# Design review: a nanobody against a DUF1033 family protein

The target is a DUF1033 family protein, possibly a single domain of it, and the binder is a 123-residue nanobody.

Target sequence: MYRVVTMYGTDEPWWFFDGWKEDIVSVDEFDDFYKALKYYKKEWFEMAENYKEFTSKSGLQTAFWKNGDEEWCEDCVGYLQRYHSIALLEDWHAIPLEKKRSGYSKKSGELPERFCSMKTEN

Starting nanobody: EVQLVESGGGLVKPGGSLRLSCAASGFTISDYIMAWFRQAPGKEREFVSAINDDGDTFYARSVKGRFTISRDNAKNSLYLQMNSLRAEDTAVYYCAAKSPLTVNMSPEYFDYWGQGTLVTVSS

In silico complex, binder last:
Amino acid sequence: MYRVVTMYGTDEPWWFFDGWKEDIVSVDEFDDFYKALKYYKKEWFEMAENYKEFTSKSGLQTAFWKNGDEEWCEDCVGYLQRYHSIALLEDWHAIPLEKKRSGYSKKSGELPERFCSMKTEN
Amino acid sequence: EVQLVESGGGLVKPGGSLRLSCAASGFTISDYIMAWFRQAPGKEREFVSAINDDGDTFYARSVKGRFTISRDNAKNSLYLQMNSLRAEDTAVYYCAAKSPLTVNMSPEYFDYWGQGTLVTVSS
């Protein structure tokens, strides 16, 4: 089962901490890798029309963002960048090495710095 | 046989620094997601920091800006530089490794664990 997952949140799509599925906006399922890849490419180009900043990885995971789309983080005492993200997963896992596509490795620039610091005790 | 061996723990005053090391054998750390976890007495094990196979880093919000994770692929070793230490950082620190194919960062998805090294931050 292949899944093309879209997400919106403050973590890049290649981190899967507890509760990461709460950021999921949509899930589209495919029994064929190449159908999933075609759908991933379609979603990617649509997202790229709306967001000029991105990091796309050979593992078929992409974070898109707009500068200034941030969320206040009380624990960080600072703002965290929000990402519109797309990932192609196999059985809710990252795709294996042999399915990675080097031609998908591209970025518009560096990821935003996280303005996070340890929160003082309250 | 896979082994992870932590070292560098000790007693340090608040505001001080320590550098933890984790020597790995039996696998290549650059092929894995490597992480530091910690467990304070009476508390559950908590995530501290990770570095993935692509070299991206992530930090728990409580340590970001104070701790720096790094690795040396030639020495097959993982490091945690801990600066501006606080009493709340007192814990046993664990080095752990998981396959980058599994998407869950919960402790039960980590395949390999070290025995831990104690860090005590006290006046």

The site centres on a target loop in which aromatic Trp15, Phe16 and Phe17 lie between acidic residues. Nearby are Lys57, on a strand, and a second loop bearing Trp92 and His93. The starting nanobody meets this surface with CDR2, CDR3 and several framework residues. Numbering runs sequentially along each chain and follows no antibody scheme.

All structures and outcomes here come from computation rather than measurement. Each mutant is built on, and compared with, the best variant so far, called the working design.

## 1. Val103Ile

The complex formed by the target and the binder bearing Val103Ile is predicted to be about as tight as the starting one. Valine and isoleucine at this CDR3 position both rest against target Phe16, Trp92 and His93, so the extra carbon finds no new partner. The starting nanobody remains the working design.

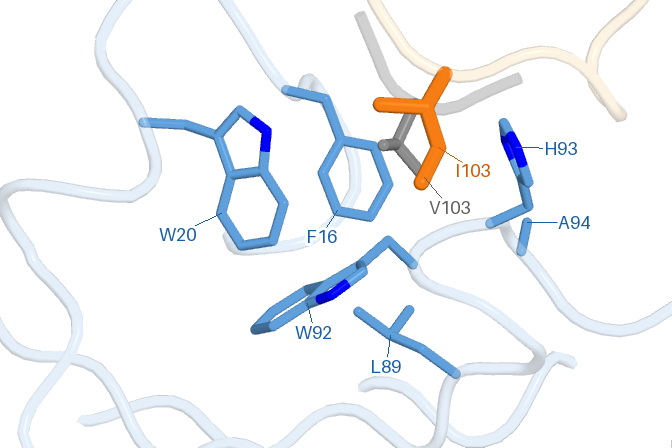
Val103Ile is shown with the old side chain in gray, the new one in orange, and target residues including Phe16, Trp92 and His93 in blue. Each close-up shows one of several predicted models, with close polar atoms joined by dashes; the description keeps to bonds found in a majority of the models.

## 2. Phe58Lys

Under Phe58Lys, the predicted affinity moves upward. In CDR2, the phenylalanine lies against target Asp11, Trp15, Phe17 and Arg114. Lysine keeps the packing on Trp15 and Phe17, forms salt bridges with target Asp11 and Glu12, and hydrogen-bonds to the backbone of Thr10. It probably suits this spot because its hydrocarbon stem can cover the rings while its charged tip reaches the acids.

Elsewhere, binder Arg61 gains a salt bridge with target Glu71, and binder Asp53 loses one with target Lys100. Phe58Lys is carried forward.

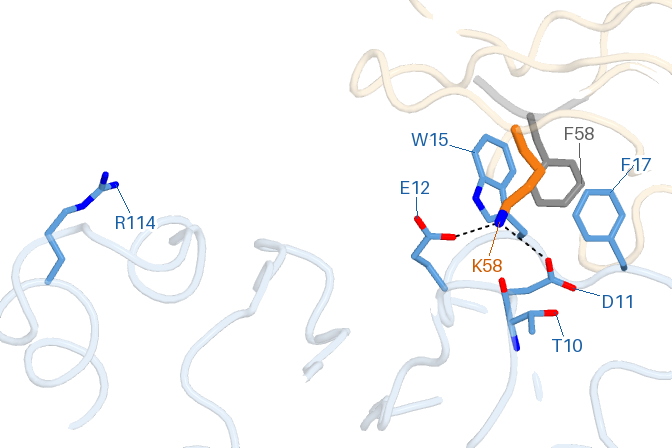
Phe58Lys is shown with target Thr10, Asp11, Glu12, Trp15, Phe17 and Arg114.

## 3. Asp56Tyr and Val103Tyr

With Asp56Tyr and Val103Tyr, predicted affinity is greatly diminished versus the working design. Asp56 in CDR2 normally pairs with target Lys57 and touches Trp14 and Trp15, while binder Val103 meets target Phe16 and His93. The mutant cannot be placed reliably on the target, so its contacts are unknown. Lost charge and crowding by two large rings are both plausible causes. Neither mutation is kept.

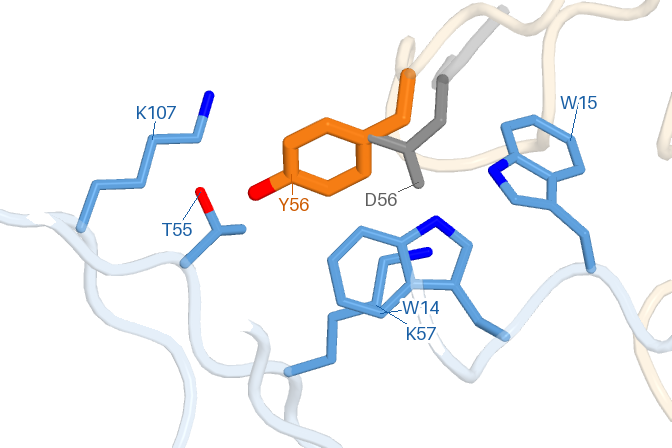
Asp56Tyr is shown near target Trp14, Trp15 and Lys57.

## 4. Asp54Pro and Thr57Tyr

Swapping in Asp54Pro and Thr57Tyr is expected to leave the nanobody a weaker binder. In CDR2, proline gives up the salt bridge from Asp54 to target Lys57 and only grazes target Lys107. Binder residue 57 just brushes target Trp15, whether it is threonine or tyrosine. The missing charge pair is the simplest explanation, though the two mutations are not tested apart. Both are dropped.

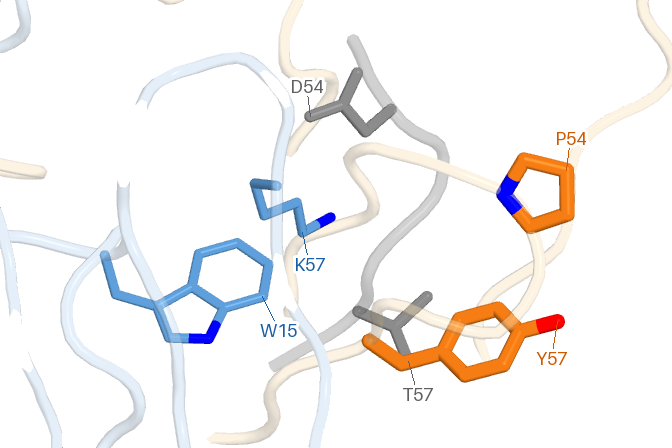
Asp54Pro and Thr57Tyr are shown with target Trp15 and Lys57.

## 5. Asn52Ile and Ser106Tyr

The pairing of Asn52Ile and Ser106Tyr appears highly detrimental to predicted binding. In the working design, Asn52 of CDR2 sits against target Trp15, and Ser106 of CDR3 hydrogen-bonds to target Asp18. No dependable arrangement emerges for the mutant complex. Small polar residues may fit these edges of the aromatic loop better, but either mutation could be responsible. The working design stands.

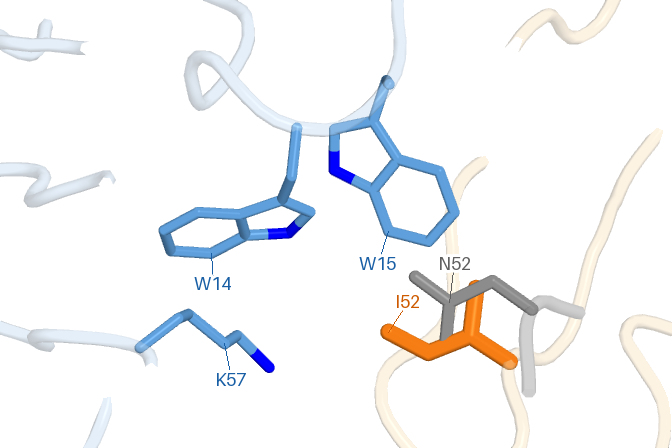
Asn52Ile is shown beside target Trp14, Trp15 and Lys57.

## 6. Asp56Trp and Ser106Tyr

The complex bearing Asp56Trp and Ser106Tyr is predicted to be far looser than that of the working design. Bulky rings replace the side chains that engage target Lys57 and Asp18, and the resulting model is too uncertain to read. Ser106Tyr is shared with the previous mutant, which makes it suspect, although removing the acid at binder position 56 could be enough. Both mutations are set aside.

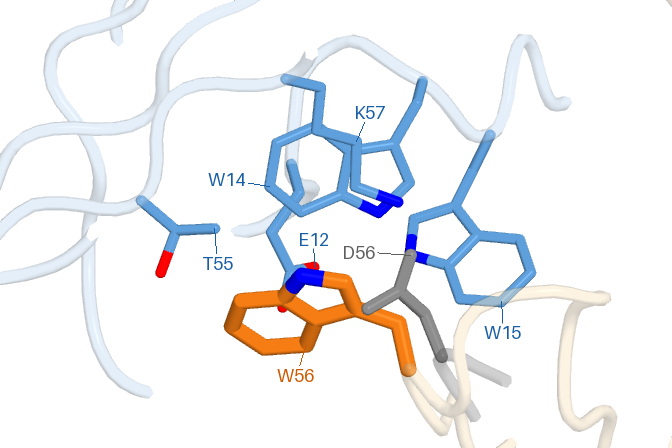
Asp56Trp is shown with target Glu12, Trp14, Trp15 and Lys57.

## 7. Lys58Leu and Asn104Phe

Under Lys58Leu and Asn104Phe, the computed affinity moves sharply downward. Leucine cannot reproduce the lysine's salt bridges to target Asp11 and Glu12. Nor can a phenylalanine side chain hydrogen-bond to target Asp18, as Asn104 of CDR3 does in the working design. These losses are inferred from chemistry, since the mutant has no trustworthy docked structure. The binder keeps Lys58 and Asn104.

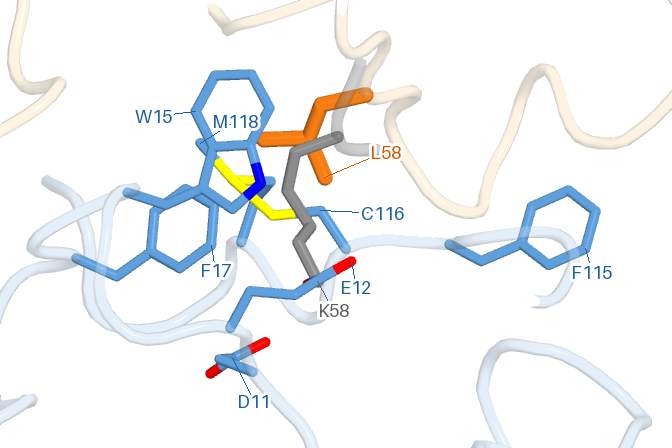
Lys58Leu is shown among target residues including Asp11, Glu12, Trp15 and Phe17.

## 8. Ile33Val and Val103Ile

With Ile33Val and Val103Ile, predicted affinity is improved over the working design. Residue 33, in CDR1, has no persistent target contact in either form. Binder Ile103 keeps valine's contacts with target Phe16 and His93 and adds Trp92 and Ala94. Binder Leu101 also gains a backbone hydrogen bond to target Ala94, while Asp56 loses touch with target Trp15.

CDR3 seems to settle more closely on the second loop. However, Val103Ile alone is neutral in the first mutant, so the gain may depend on Val33 or on the presence of Lys58. Both mutations are carried forward.

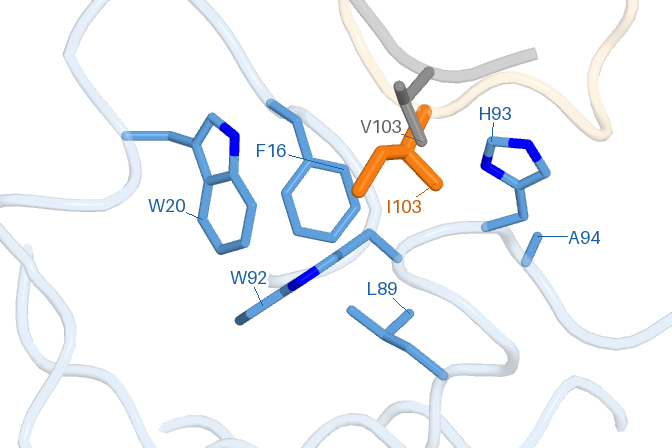
Val103Ile is shown with target Phe16, Trp92, His93 and Ala94.

## 9. Ile103Val and Ser106Asn

Swapping in Ile103Val and Ser106Asn is expected to weaken binding. Asparagine preserves serine's hydrogen bond to target Asp18, but valine no longer reaches target Trp92 or Ala94. Binder Leu101 loses its backbone bond to Ala94, and binder Met105 its packing against target Phe16. This points toward the shorter residue at 103, without clearing Asn106. Neither is adopted.

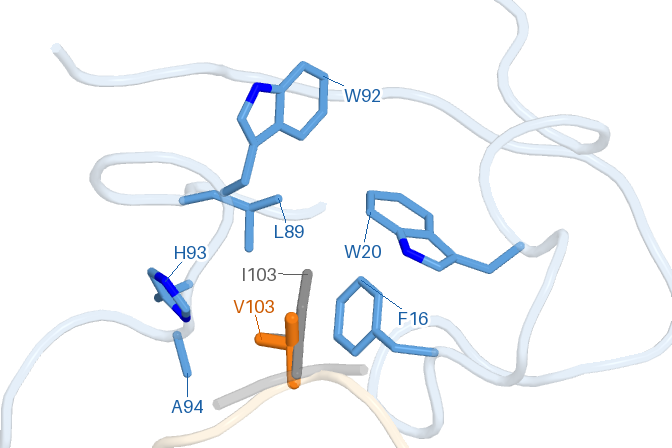
Ile103Val is shown facing target Phe16, Trp92, His93 and Ala94.

## 10. Asp56Leu and Ile103Leu

The combination of Asp56Leu and Ile103Leu appears severely detrimental to modelled binding. Binder Leu56 still touches target Trp14 but cannot form the salt bridge with Lys57. Binder Leu103 retains target Phe16, Trp92 and His93, trading Ala94 for Leu89. Since much of the packing survives, the lost charge is a likely contributor, perhaps alongside the altered branching at 103. The working design is unchanged.

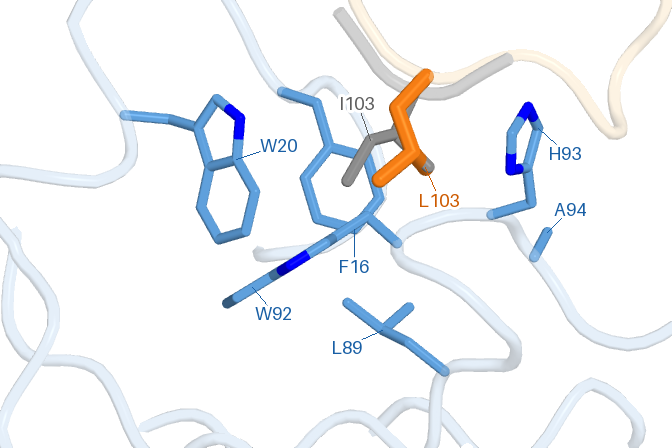
Ile103Leu is shown with target Phe16, Leu89, Trp92, His93 and Ala94.

## 11. Met105Trp

The complex formed with the binder bearing Met105Trp is predicted to be much looser. This CDR3 methionine lies across target Trp15, Phe16 and Phe17 and bonds backbone to backbone with Phe16. Tryptophan hydrogen-bonds to the backbone of Trp15 and Phe16, but packs against only Trp15 and Phe17.

Binder Ala50 also loses target Trp15, and binder Leu101 and Ile103 lose their respective hydrogen bond and packing with target Ala94. The rigid ring probably displaces neighbours that flexible methionine accommodates. Met105 stays.

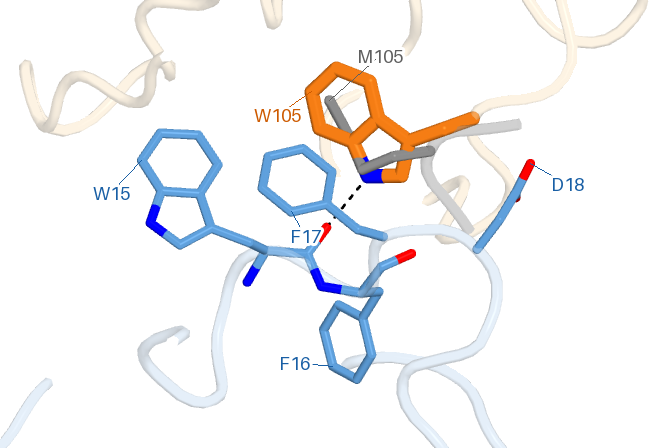
Met105Trp is shown against target Trp15, Phe16, Phe17 and Asp18.

## 12. Asn104Ser

Under Asn104Ser, the predicted affinity moves downward. In the current working design, this CDR3 asparagine only skims target Phe16 and Trp20, and serine skims Phe16 alone. Such faint contacts do not explain the decline. Asn104 is retained.

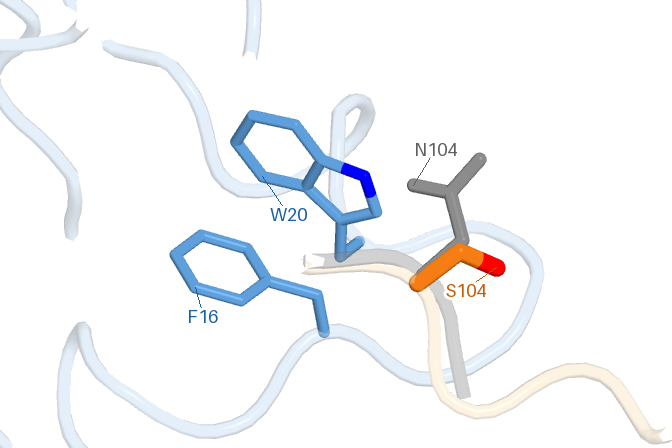
Asn104Ser is shown near target Phe16 and Trp20.

## 13. Asp31Asn

With Asp31Asn, predicted affinity stays about level with the working design. Neither side chain at this CDR1 position makes lasting contact with the target, which may be why the charge matters little. Binder Lys64 loses its contact with target Cys76 at no evident cost. The mutation is not carried forward.

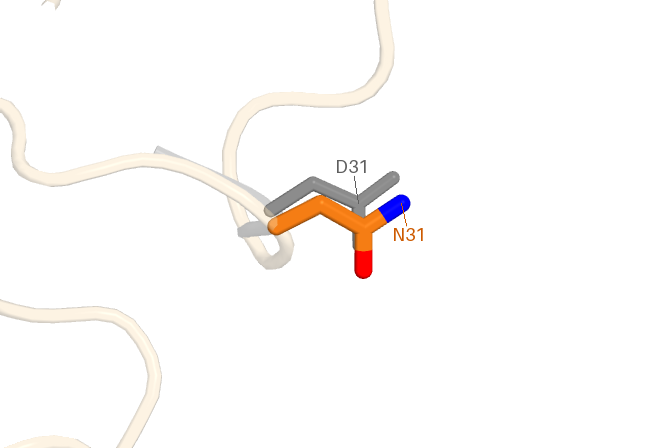
Asp31Asn is shown with no target residue close enough to draw.

## 14. Asp54Glu and Ile103Val

Swapping in Asp54Glu and Ile103Val is expected to leave a far weaker binder. Glutamate keeps the salt bridge to target Lys57. As in mutant 9, valine loses target Trp92 and Ala94, and the binder also loses the Leu101 backbone bond and the Met105 packing on target Phe16. The larger drop here hints that the longer acid has its own cost, though the contacts do not show why. Both mutations are discarded.

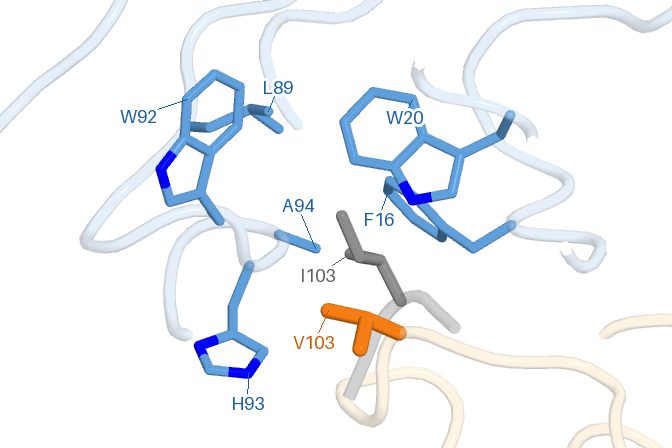
Ile103Val is shown alongside target Phe16, Trp92, His93 and Ala94.

## 15. Asp56Leu and Ile103Tyr

Together, Asp56Leu and Ile103Tyr appear strongly detrimental to predicted binding. Leucine again keeps target Trp14 and forfeits the salt bridge to Lys57. Tyrosine, despite its size, reaches only target Phe16 and His93, and the backbone bond from binder Leu101 to target Ala94 disappears. A hydrogen bond gained between binder Asn104 and target Asp18 apparently cannot compensate. Neither mutation is kept.

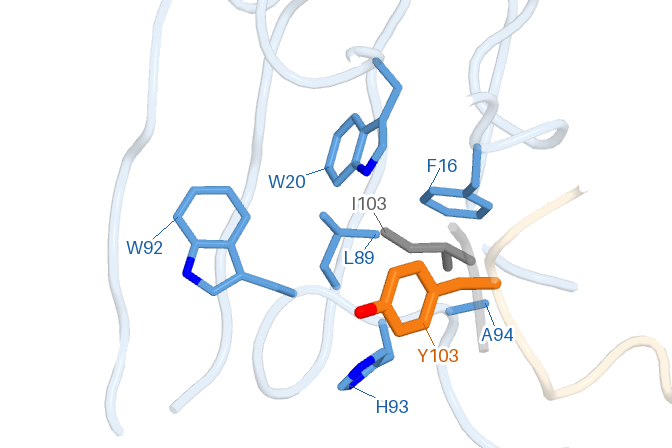
Ile103Tyr is shown with target Phe16, Trp92, His93 and Ala94.

## 16. Asn52Asp and Asp56Thr

The complex bearing Asn52Asp and Asp56Thr is predicted to be far looser than that of the working design. The pair moves an acid within CDR2. Asp52 forms a salt bridge to target Lys57 but gives up asparagine's packing on Trp15. Binder Thr56 still touches target Trp14, and meets Lys57 through packing and a hydrogen bond.

In CDR3, the backbone bonds to target Ala94 and Phe16 both vanish. A charge partner for Lys57 thus seems insufficient, and its placement may affect how the whole binder sits. The working design stands.

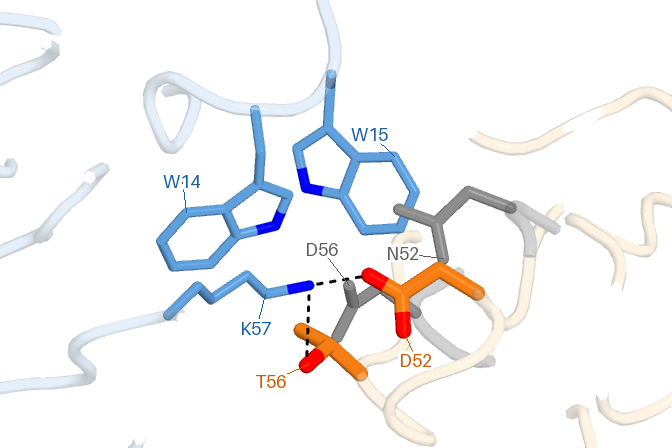
Asn52Asp and Asp56Thr are shown with target Trp14, Trp15 and Lys57.

## 17. Leu101Phe and Thr102Asn

Under Leu101Phe and Thr102Asn, the computed affinity moves upward. In CDR3, Phe101 keeps the backbone bond to target Ala94 while its packing shifts from Ala94 to His93. Binder Asn102 also lies against His93, whereas threonine has no consistent partner. Fuller coverage of the histidine ring may explain the gain, though neither mutation can be credited alone. Both are carried forward.

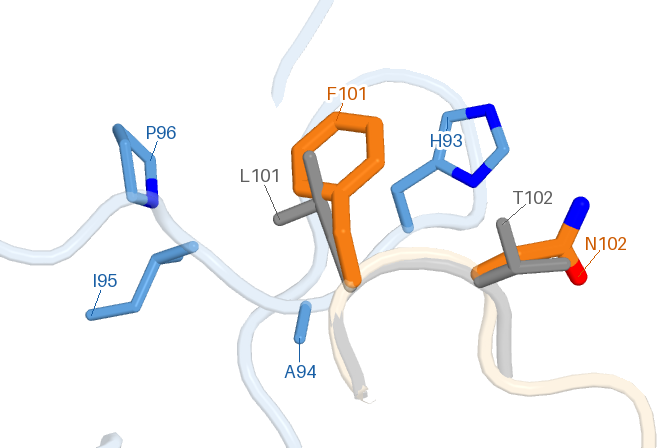
Leu101Phe and Thr102Asn are shown with target His93, Ala94, Ile95 and Pro96.

## The resulting design

Mutant 17 ranks best overall, differing from the start by Ile33Val, Phe58Lys, Leu101Phe, Thr102Asn and Val103Ile. Its predicted binding is far better than that of the starting nanobody, with moderate confidence in the modelled interface.

Final sequence: EVQLVESGGGLVKPGGSLRLSCAASGFTISDYVMAWFRQAPGKEREFVSAINDDGDTKYARSVKGRFTISRDNAKNSLYLQMNSLRAEDTAVYYCAAKSPFNINMSPEYFDYWGQGTLVTVSS

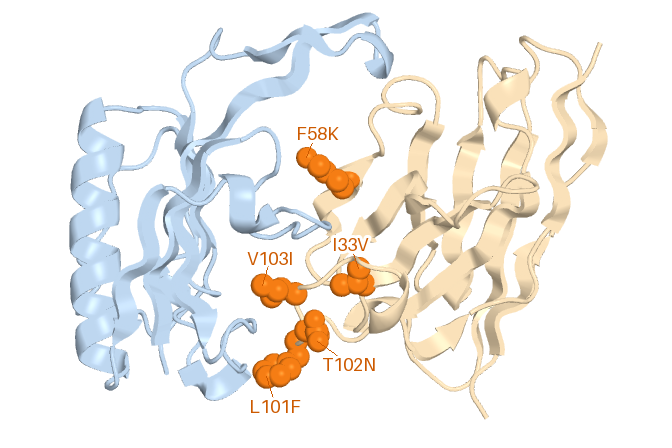
The final complex is shown with the target in pale blue, the binder in pale orange, and side chains that differ from the start as orange spheres.

## What this target wants from a binder

The predictions favor covering the target's aromatic loop while matching the charges around it. Binder Phe47, Ala50, Asn52 and a flexible Met105 provide the cover. Lysine at 58 both packs on the rings and pairs with target Asp11 and Glu12. Aspartates at binder positions 54 and 56 engage target Lys57, a small Ser106 meets target Asp18, and framework Arg61 pairs with target Glu71.

At the target's second loop, the predictions favor Ile103, in the company of Val33 and Lys58, and the Phe101–Asn102 pair against target His93. The highest-ranked designs keep CDR3 backbone bonds to both target Phe16 and Ala94.

On the binder, the predictions argue directly against tryptophan at 105 and serine at 104. With less certainty, because the mutations come in pairs, they also argue against replacing Asn52, Asp54, Asp56 or Lys58, and against tyrosine at 103 or 106.